Side-chain replacements in a nanobody against an Ancylobacter DUF930 protein

The target, a DUF930 domain-containing protein from Ancylobacter (possibly just one domain of it): MIRATRMLSEQALDSPRSRGLRRSLATLAGDERMAQLCDLEAMEQVQAWNASFQPDRLVDYALSDTRMEGDTLVAHGGAFRSRRQWYEISFRCELDPSQRKVIGFAFHVGEAIPRDEWAIDNLAASR

The starting nanobody: QVQLQESGGGLVQPGGSLRLSCAASGTIFGIYSMGWYRQAPGKERELVASINYAGNAEYAESVEGRFTISRDNVKNTLYLQMNSLKPEDTAMYYCRDESSGSWGQGTQVTVSS

Predicted complex (target, then binder):
Amino acid sequence: MIRATRMLSEQALDSPRSRGLRRSLATLAGDERMAQLCDLEAMEQVQAWNASFQPDRLVDYALSDTRMEGDTLVAHGGAFRSRRQWYEISFRCELDPSQRKVIGFAFHVGEAIPRDEWAIDNLAASR
Amino acid sequence: QVQLQESGGGLVQPGGSLRLSCAASGTIFGIYSMGWYRQAPGKERELVASINYAGNAEYAESVEGRFTISRDNVKNTLYLQMNSLKPEDTAMYYCRDESSGSWGQGTQVTVSS
């Protein structure tokens, strides 16, 4: 796994363009807020790692369920969409005790997922 | 639950332009993109354009350079400007909020010579 040295989701949320997103996240509670914060961090980290990716959707449970390990959300079988193609991703996302910000992150980008597997994995509504 | 309503479709000659609108109730952007999809008769629904929370846009190759996706944060409205329309662009066009998975009802675009 690649270990992030700087958390990117907090910076993304501080942008004036993210006002609606901050309001949306503030209305979520528990697991939904945590999952969305981690998915945002994952997409930002993937793009920062390799600029050829432009992630625009992520399903953290696409290939297998996520797990909580204390304040860490673990996605062993996630998928993200970039440039109309789905790719495998796994990540570990550490949250602060208030579950309001990501404080640690590690990830691995896997293979492109063949299109004939997208419906099985609940990826893309292009069908 | 987000509700989406498309408008702006119609009949246009090849080379013409249309602007689609998608009015959204509720939160228009979560952490994921919003997008325009289209479905021609007998074909699968395909992503045409998407725009994320930061304003970064992505396009299908078949429409790049001709279509422009944009968002008005004050009106909670997503737009698709379609220029240089071709008969191959004929389809039902759908707005989607990827965060909620919600779809609009669709608006028909017909490009005929």

The site includes a helical face, where the target's hydrophobic Leu21, Leu40 and Met43 lie near its acidic Asp39 and Glu44. It continues over strands carrying Asp56, Arg57, Leu58 and Arg81 to a loop with Arg83 and Arg84. All structures and binding effects here are computed, and none is measured. Numbering is sequential along each chain, with no antibody scheme. Each variant is compared with the parent sequence, meaning the best design so far.

The first variant combines Tyr53Glu in CDR2 with Arg96Asn in CDR3. Tyr53 rests against the target's Ala12, Leu21 and Leu40 and hydrogen-bonds to its Glu44, while Arg96 sits near the like-charged target Arg57. Predicted affinity is lower, and no reliable pose emerges. A carboxylate probably suits that greasy, acid-flanked patch poorly, though either replacement could be responsible.

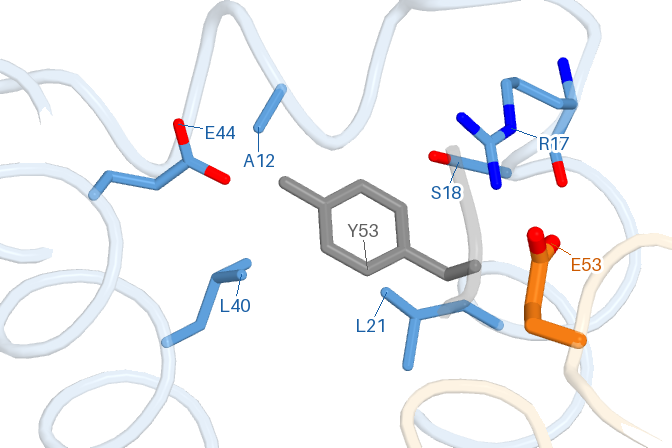
Tyr53Glu, with the old side chain in gray, the new one in orange, and target residues including Leu21, Leu40 and Glu44 in blue. The close-ups each come from a single predicted structure, whose polar contacts are dashed; the text counts only contacts that most of the models share.

Next, Ile31Met in CDR1 comes with Glu58Tyr in CDR2. Ile31 touches the target's Leu21, Gln36, Asp39 and Leu40. Glu58 lies against target Arg83, bonds to its backbone and sits near the negative target Asp56. The pair is disfavored by the calculation. Its placement is too uncertain for contacts to explain why.

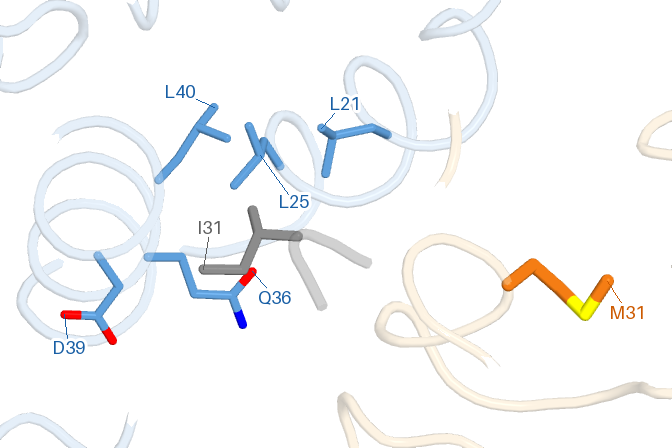
Ile31Met, overlaid on the parent pose, with target Leu21, Gln36, Asp39 and Leu40.

Ala54Lys changes a CDR2 residue whose only contact is a backbone hydrogen bond to target Arg17. This variant is predicted to bind far better and becomes the parent sequence. Lysine keeps that bond and adds a salt bridge to target Glu44 and a hydrogen bond to target Gln47. Several other contacts rearrange, but the likely gain is a long, positive side chain reaching partners that alanine cannot.

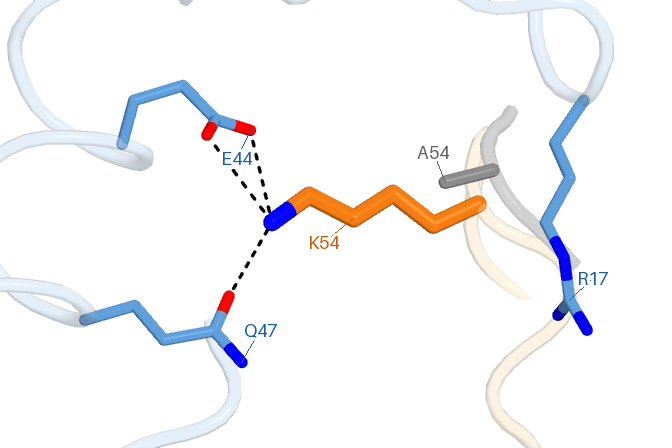
Ala54Lys with target Arg17, Glu44 and Gln47.

Ser33Lys alters a CDR1 serine that nestles against target Asp56, pairs with it backbone to backbone, and hydrogen-bonds to target Arg81. The replacement is expected to reduce affinity greatly. No trustworthy pose results; lysine may be too long for this spot, and its charge may be repelled by that arginine.

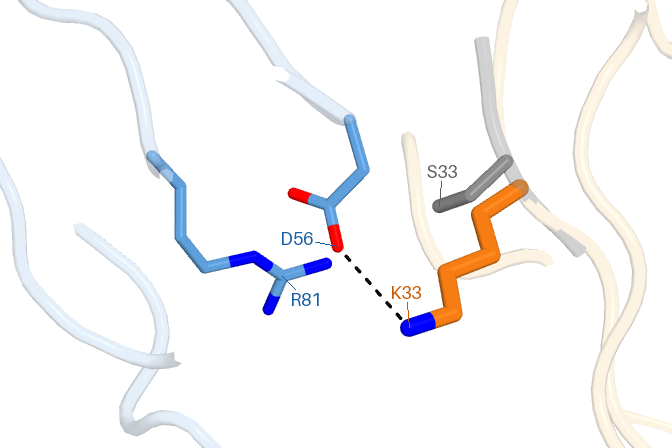
Ser33Lys beside target Asp56 and Arg81.

Glu58Asp shortens an acid that now hydrogen-bonds to target Gln54 and forms a salt bridge with target Arg83. Predicted affinity is higher, so the replacement is kept. Aspartate still leans on Arg83 but bridges to target Arg84, which also gains a bond to the backbone of binder Tyr59. The shorter acid seems to fit this basic loop more closely.

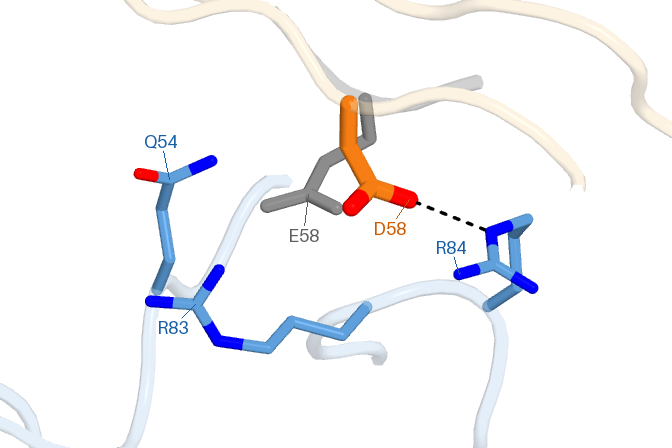
Glu58Asp with target Gln54, Arg83 and Arg84.

Lys54Leu puts a hydrophobic side chain where lysine engages the target's Arg17, Glu44 and Gln47. It is strongly disfavored by the calculation. Leucine only grazes Arg17 and Glu44, which suggests that lysine's charged tip matters more than its bulk.

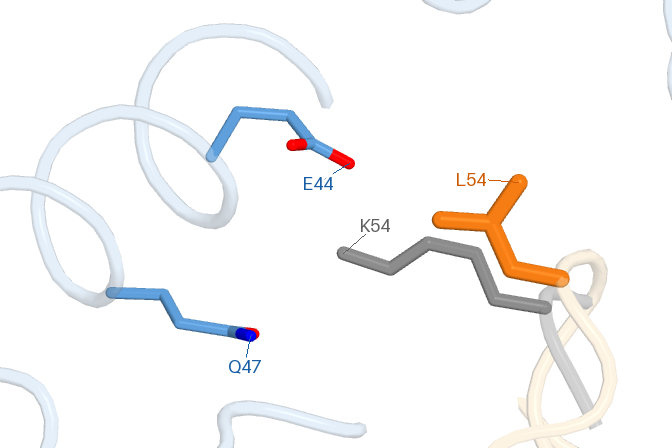
Lys54Leu near target Glu44 and Gln47.

Asn52Gly and Tyr53Arg change neighbors in CDR2. Asn52 just brushes target Pro55, while Tyr53 covers the target's Ala12, Leu21 and Leu40 and bonds to its Glu44. The variant is predicted to bind much worse and cannot be placed with confidence. Losing the ring may cost packing, and glycine may loosen the loop, but the effects are not separated.

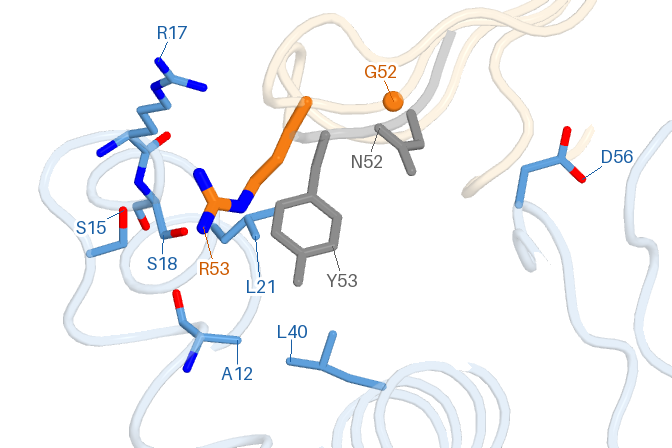
Tyr53Arg and Asn52Gly, overlaid on the parent pose, with target Ala12, Leu21, Leu40 and Asp56.

Tyr32Trp enlarges a CDR1 ring that hydrogen-bonds to target Asp39 and sits among the target's Met43, Arg57 and Leu58. Predicted affinity drops. Tryptophan contacts only helical residues, the target's Leu21, Gln36, Leu40 and Met43, and binder Ser33 loses its backbone pairing with target Asp56 and its bond to target Arg81. The larger ring appears to draw CDR1 off the strand.

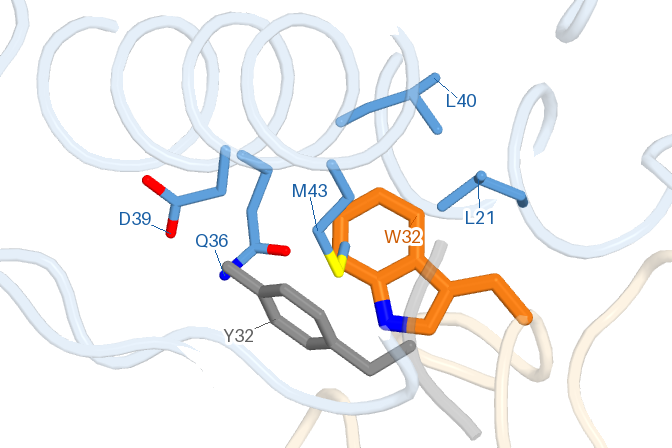
Tyr32Trp, with the parent overlaid on the new pose, among target Leu21, Gln36, Asp39, Leu40 and Met43.

Tyr32Lys swaps the same ring, with its bond to target Asp39, for a flexible cation. A large loss of affinity is expected, and the model finds no dependable pose. A possible charge pair with that aspartate apparently cannot substitute for tyrosine's fit.

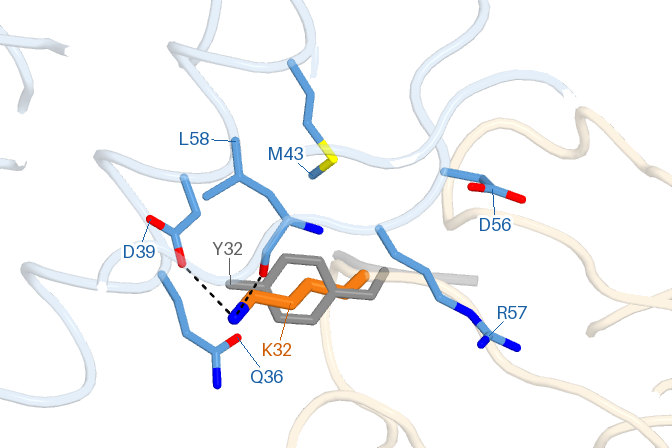
Tyr32Lys with target Asp39, Met43, Arg57 and Leu58.

Tyr53Phe removes the hydroxyl that bonds to target Glu44. Predicted affinity is about the same, and the parent sequence stays. The ring keeps the target's Leu21 and Leu40 but loses its Ala12, and binder Lys54 loses its bond to target Gln47. Covering the leucines looks like the main job at position 53, with the hydroxyl dispensable.

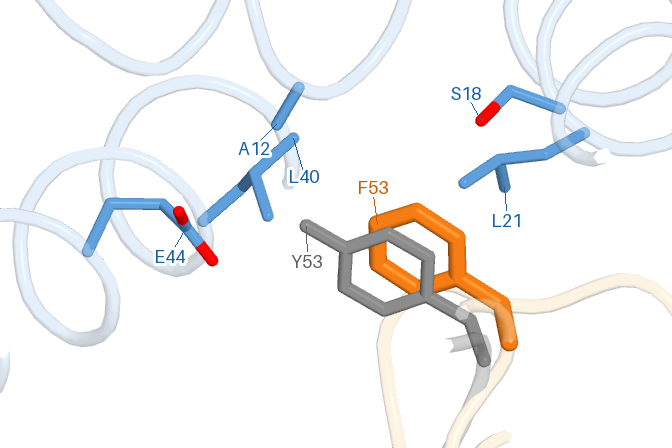
Tyr53Phe with target Ala12, Leu21, Leu40 and Glu44.

Ile31Leu and Tyr32Phe come together. Ile31 touches the target's Leu21, Gln36, Asp39 and Leu40, and Tyr32 reaches from its Asp39 across to its Arg57 and Leu58. The calculation disfavors this pair heavily. Leu31 retains only target Leu21, Phe32 lies on target Leu40 and Met43, and binder Ser33 again loses its backbone pairing. The missing hydroxyl may let the ring drift, although this variant alone cannot assign blame.

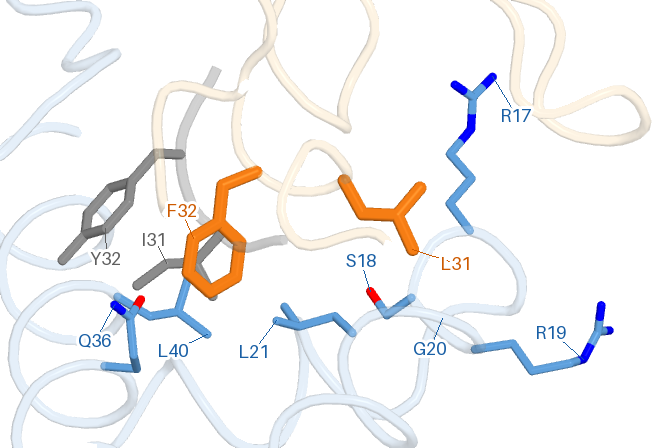
Tyr32Phe and Ile31Leu, with the parent overlaid on the new pose, near target Leu21, Gln36 and Leu40.

Ile31Leu is then paired with Ser33Ala, changing the same isoleucine along with the serine that bonds to target Asp56 and Arg81. This combination is expected to enhance affinity, and both replacements are carried forward. Leu31 keeps isoleucine's partners and adds target Met43. Ala33 gives up the hydroxyl's bonds but preserves the backbone pairing with Asp56, so small size may be what counts there. Neither earns sole credit, but leucine's fit here points to Tyr32Phe as the likelier problem in the previous variant.

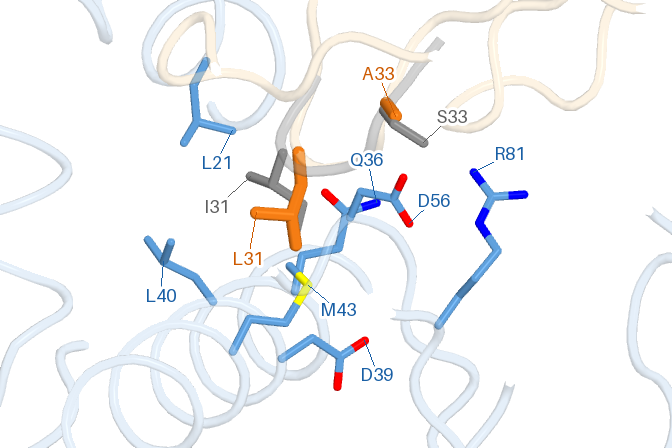
Ile31Leu and Ser33Ala with target Leu21, Leu40, Met43, Asp56 and Arg81.

Asn52Ile and Tyr53Trp follow. In the current parent sequence, Asn52 touches target Asp56, and Tyr53 lies on the target's Leu21 and Leu40 while bonding to its Glu44. The variant is favored by the calculation and becomes the parent sequence. Ile52 stays against Asp56, while Trp53 loses the hydrogen bond and spreads over the target's Ala12, Arg17, Ser18, Leu21 and Leu40. Broader aromatic coverage is a plausible reason, though isoleucine may contribute too.

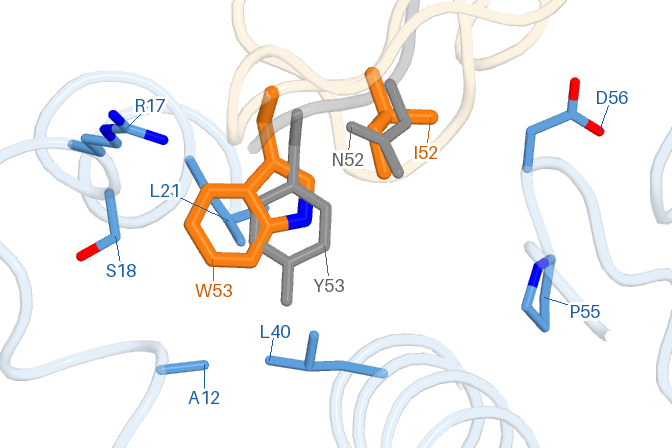
Tyr53Trp and Asn52Ile with target Ala12, Arg17, Ser18, Leu21, Leu40 and Asp56.

Lys54Leu is tried in this new background, where lysine still bonds to the target's Arg17, Glu44 and Gln47. Predicted affinity is far lower, this time with no credible pose. The added packing nearby does not seem to make lysine's polar contacts expendable.

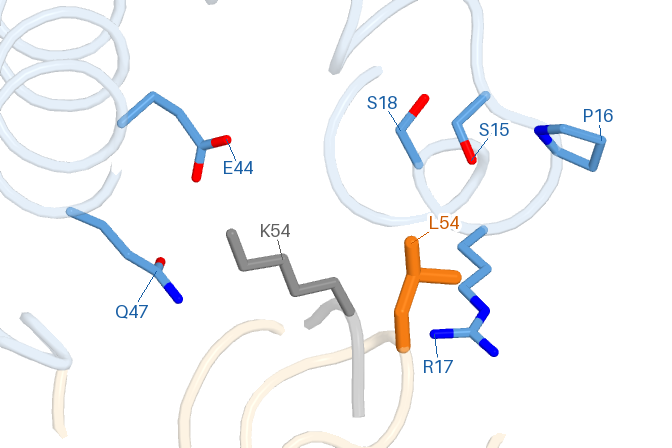
Lys54Leu, overlaid on the parent pose, with target Arg17, Glu44 and Gln47.

Asp58Glu lengthens the acid that rests on target Arg83 and bridges to target Arg84. It is predicted to bind worse. Glutamate moves the bridge back to Arg83 and bonds to target Gln54, while binder Tyr59 loses its backbone bond to Arg84. Although other contacts appear, the polar links to Arg84 seem worth more.

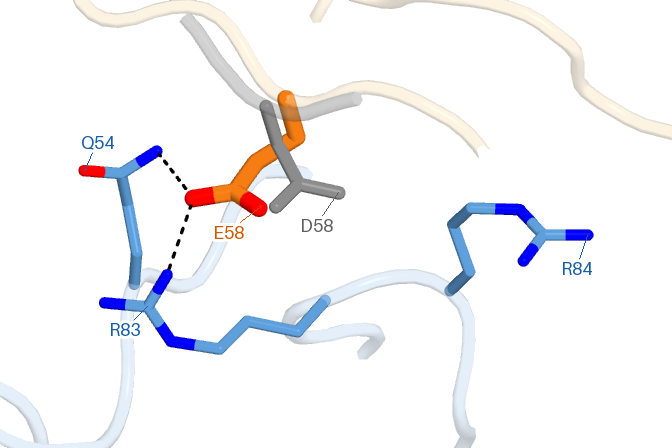
Asp58Glu with target Gln54, Arg83 and Arg84.

Tyr32His puts a smaller, polar ring where tyrosine meets the target's Asp39, Met43, Arg57 and Leu58. This is expected to reduce affinity sharply. The nanobody shifts, histidine bonds to target Glu32 and Gln36, and binder Ala33 loses its backbone pairing with target Asp56. Histidine probably cannot span helix and strand as tyrosine does.

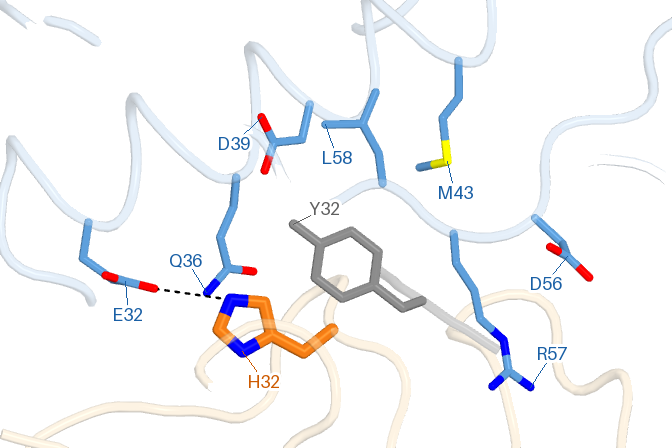
Tyr32His with target Glu32, Gln36, Asp39, Met43 and Leu58.

Ile52His changes the CDR2 residue lying against target Asp56. Predicted affinity is much lower. Histidine makes only glancing contact with target Pro55, the binder changes position, and its Leu31 loses the target's Asp39, Leu40 and Met43. The ring may fit poorly beside the strand, with consequences that reach CDR1.

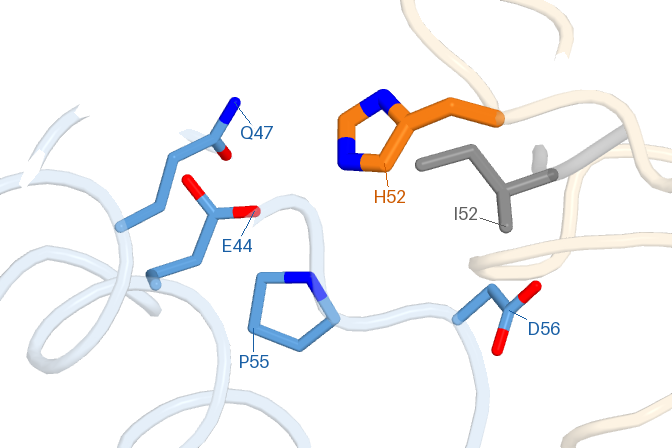
Ile52His with target Glu44, Gln47, Pro55 and Asp56.

The best design overall carries Ile31Leu, Ser33Ala, Asn52Ile, Tyr53Trp, Ala54Lys and Glu58Asp. It has a confidently modelled interface and is predicted to bind far better than the start.

Its sequence: QVQLQESGGGLVQPGGSLRLSCAASGTIFGLYAMGWYRQAPGKERELVASIIWKGNADYAESVEGRFTISRDNVKNTLYLQMNSLKPEDTAMYYCRDESSGSWGQGTQVTVSS

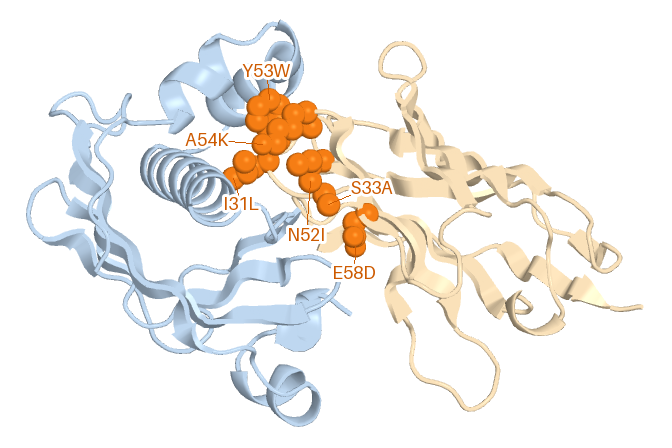
The final complex, with the target in pale blue, the binder in pale orange and the side chains that differ from the start as orange spheres.

For this target, the predictions favor hydrophobic cover over its Leu21 and Leu40, supplied by a branched aliphatic residue at binder position 31 and an aromatic ring at 53. They favor tyrosine at binder position 32, linking target Asp39 to the neighboring strand, and a small residue at 33 that allows backbone pairing with target Asp56, against which binder Ile52 also fits. Charges do best when matched in both sign and reach: lysine at 54 for the target's Glu44 and Gln47, and aspartate at 58 for its Arg84. The unchanged binder Glu98 adds salt bridges to target Arg57 and Arg81, though its importance is untested.

The predictions argue against tryptophan, histidine or lysine at binder position 32, lysine at 33, histidine at 52, leucine at 54 and the longer acid at 58. Phenylalanine at 32 and either charge at 53 also look worth avoiding, although that evidence comes only from paired replacements.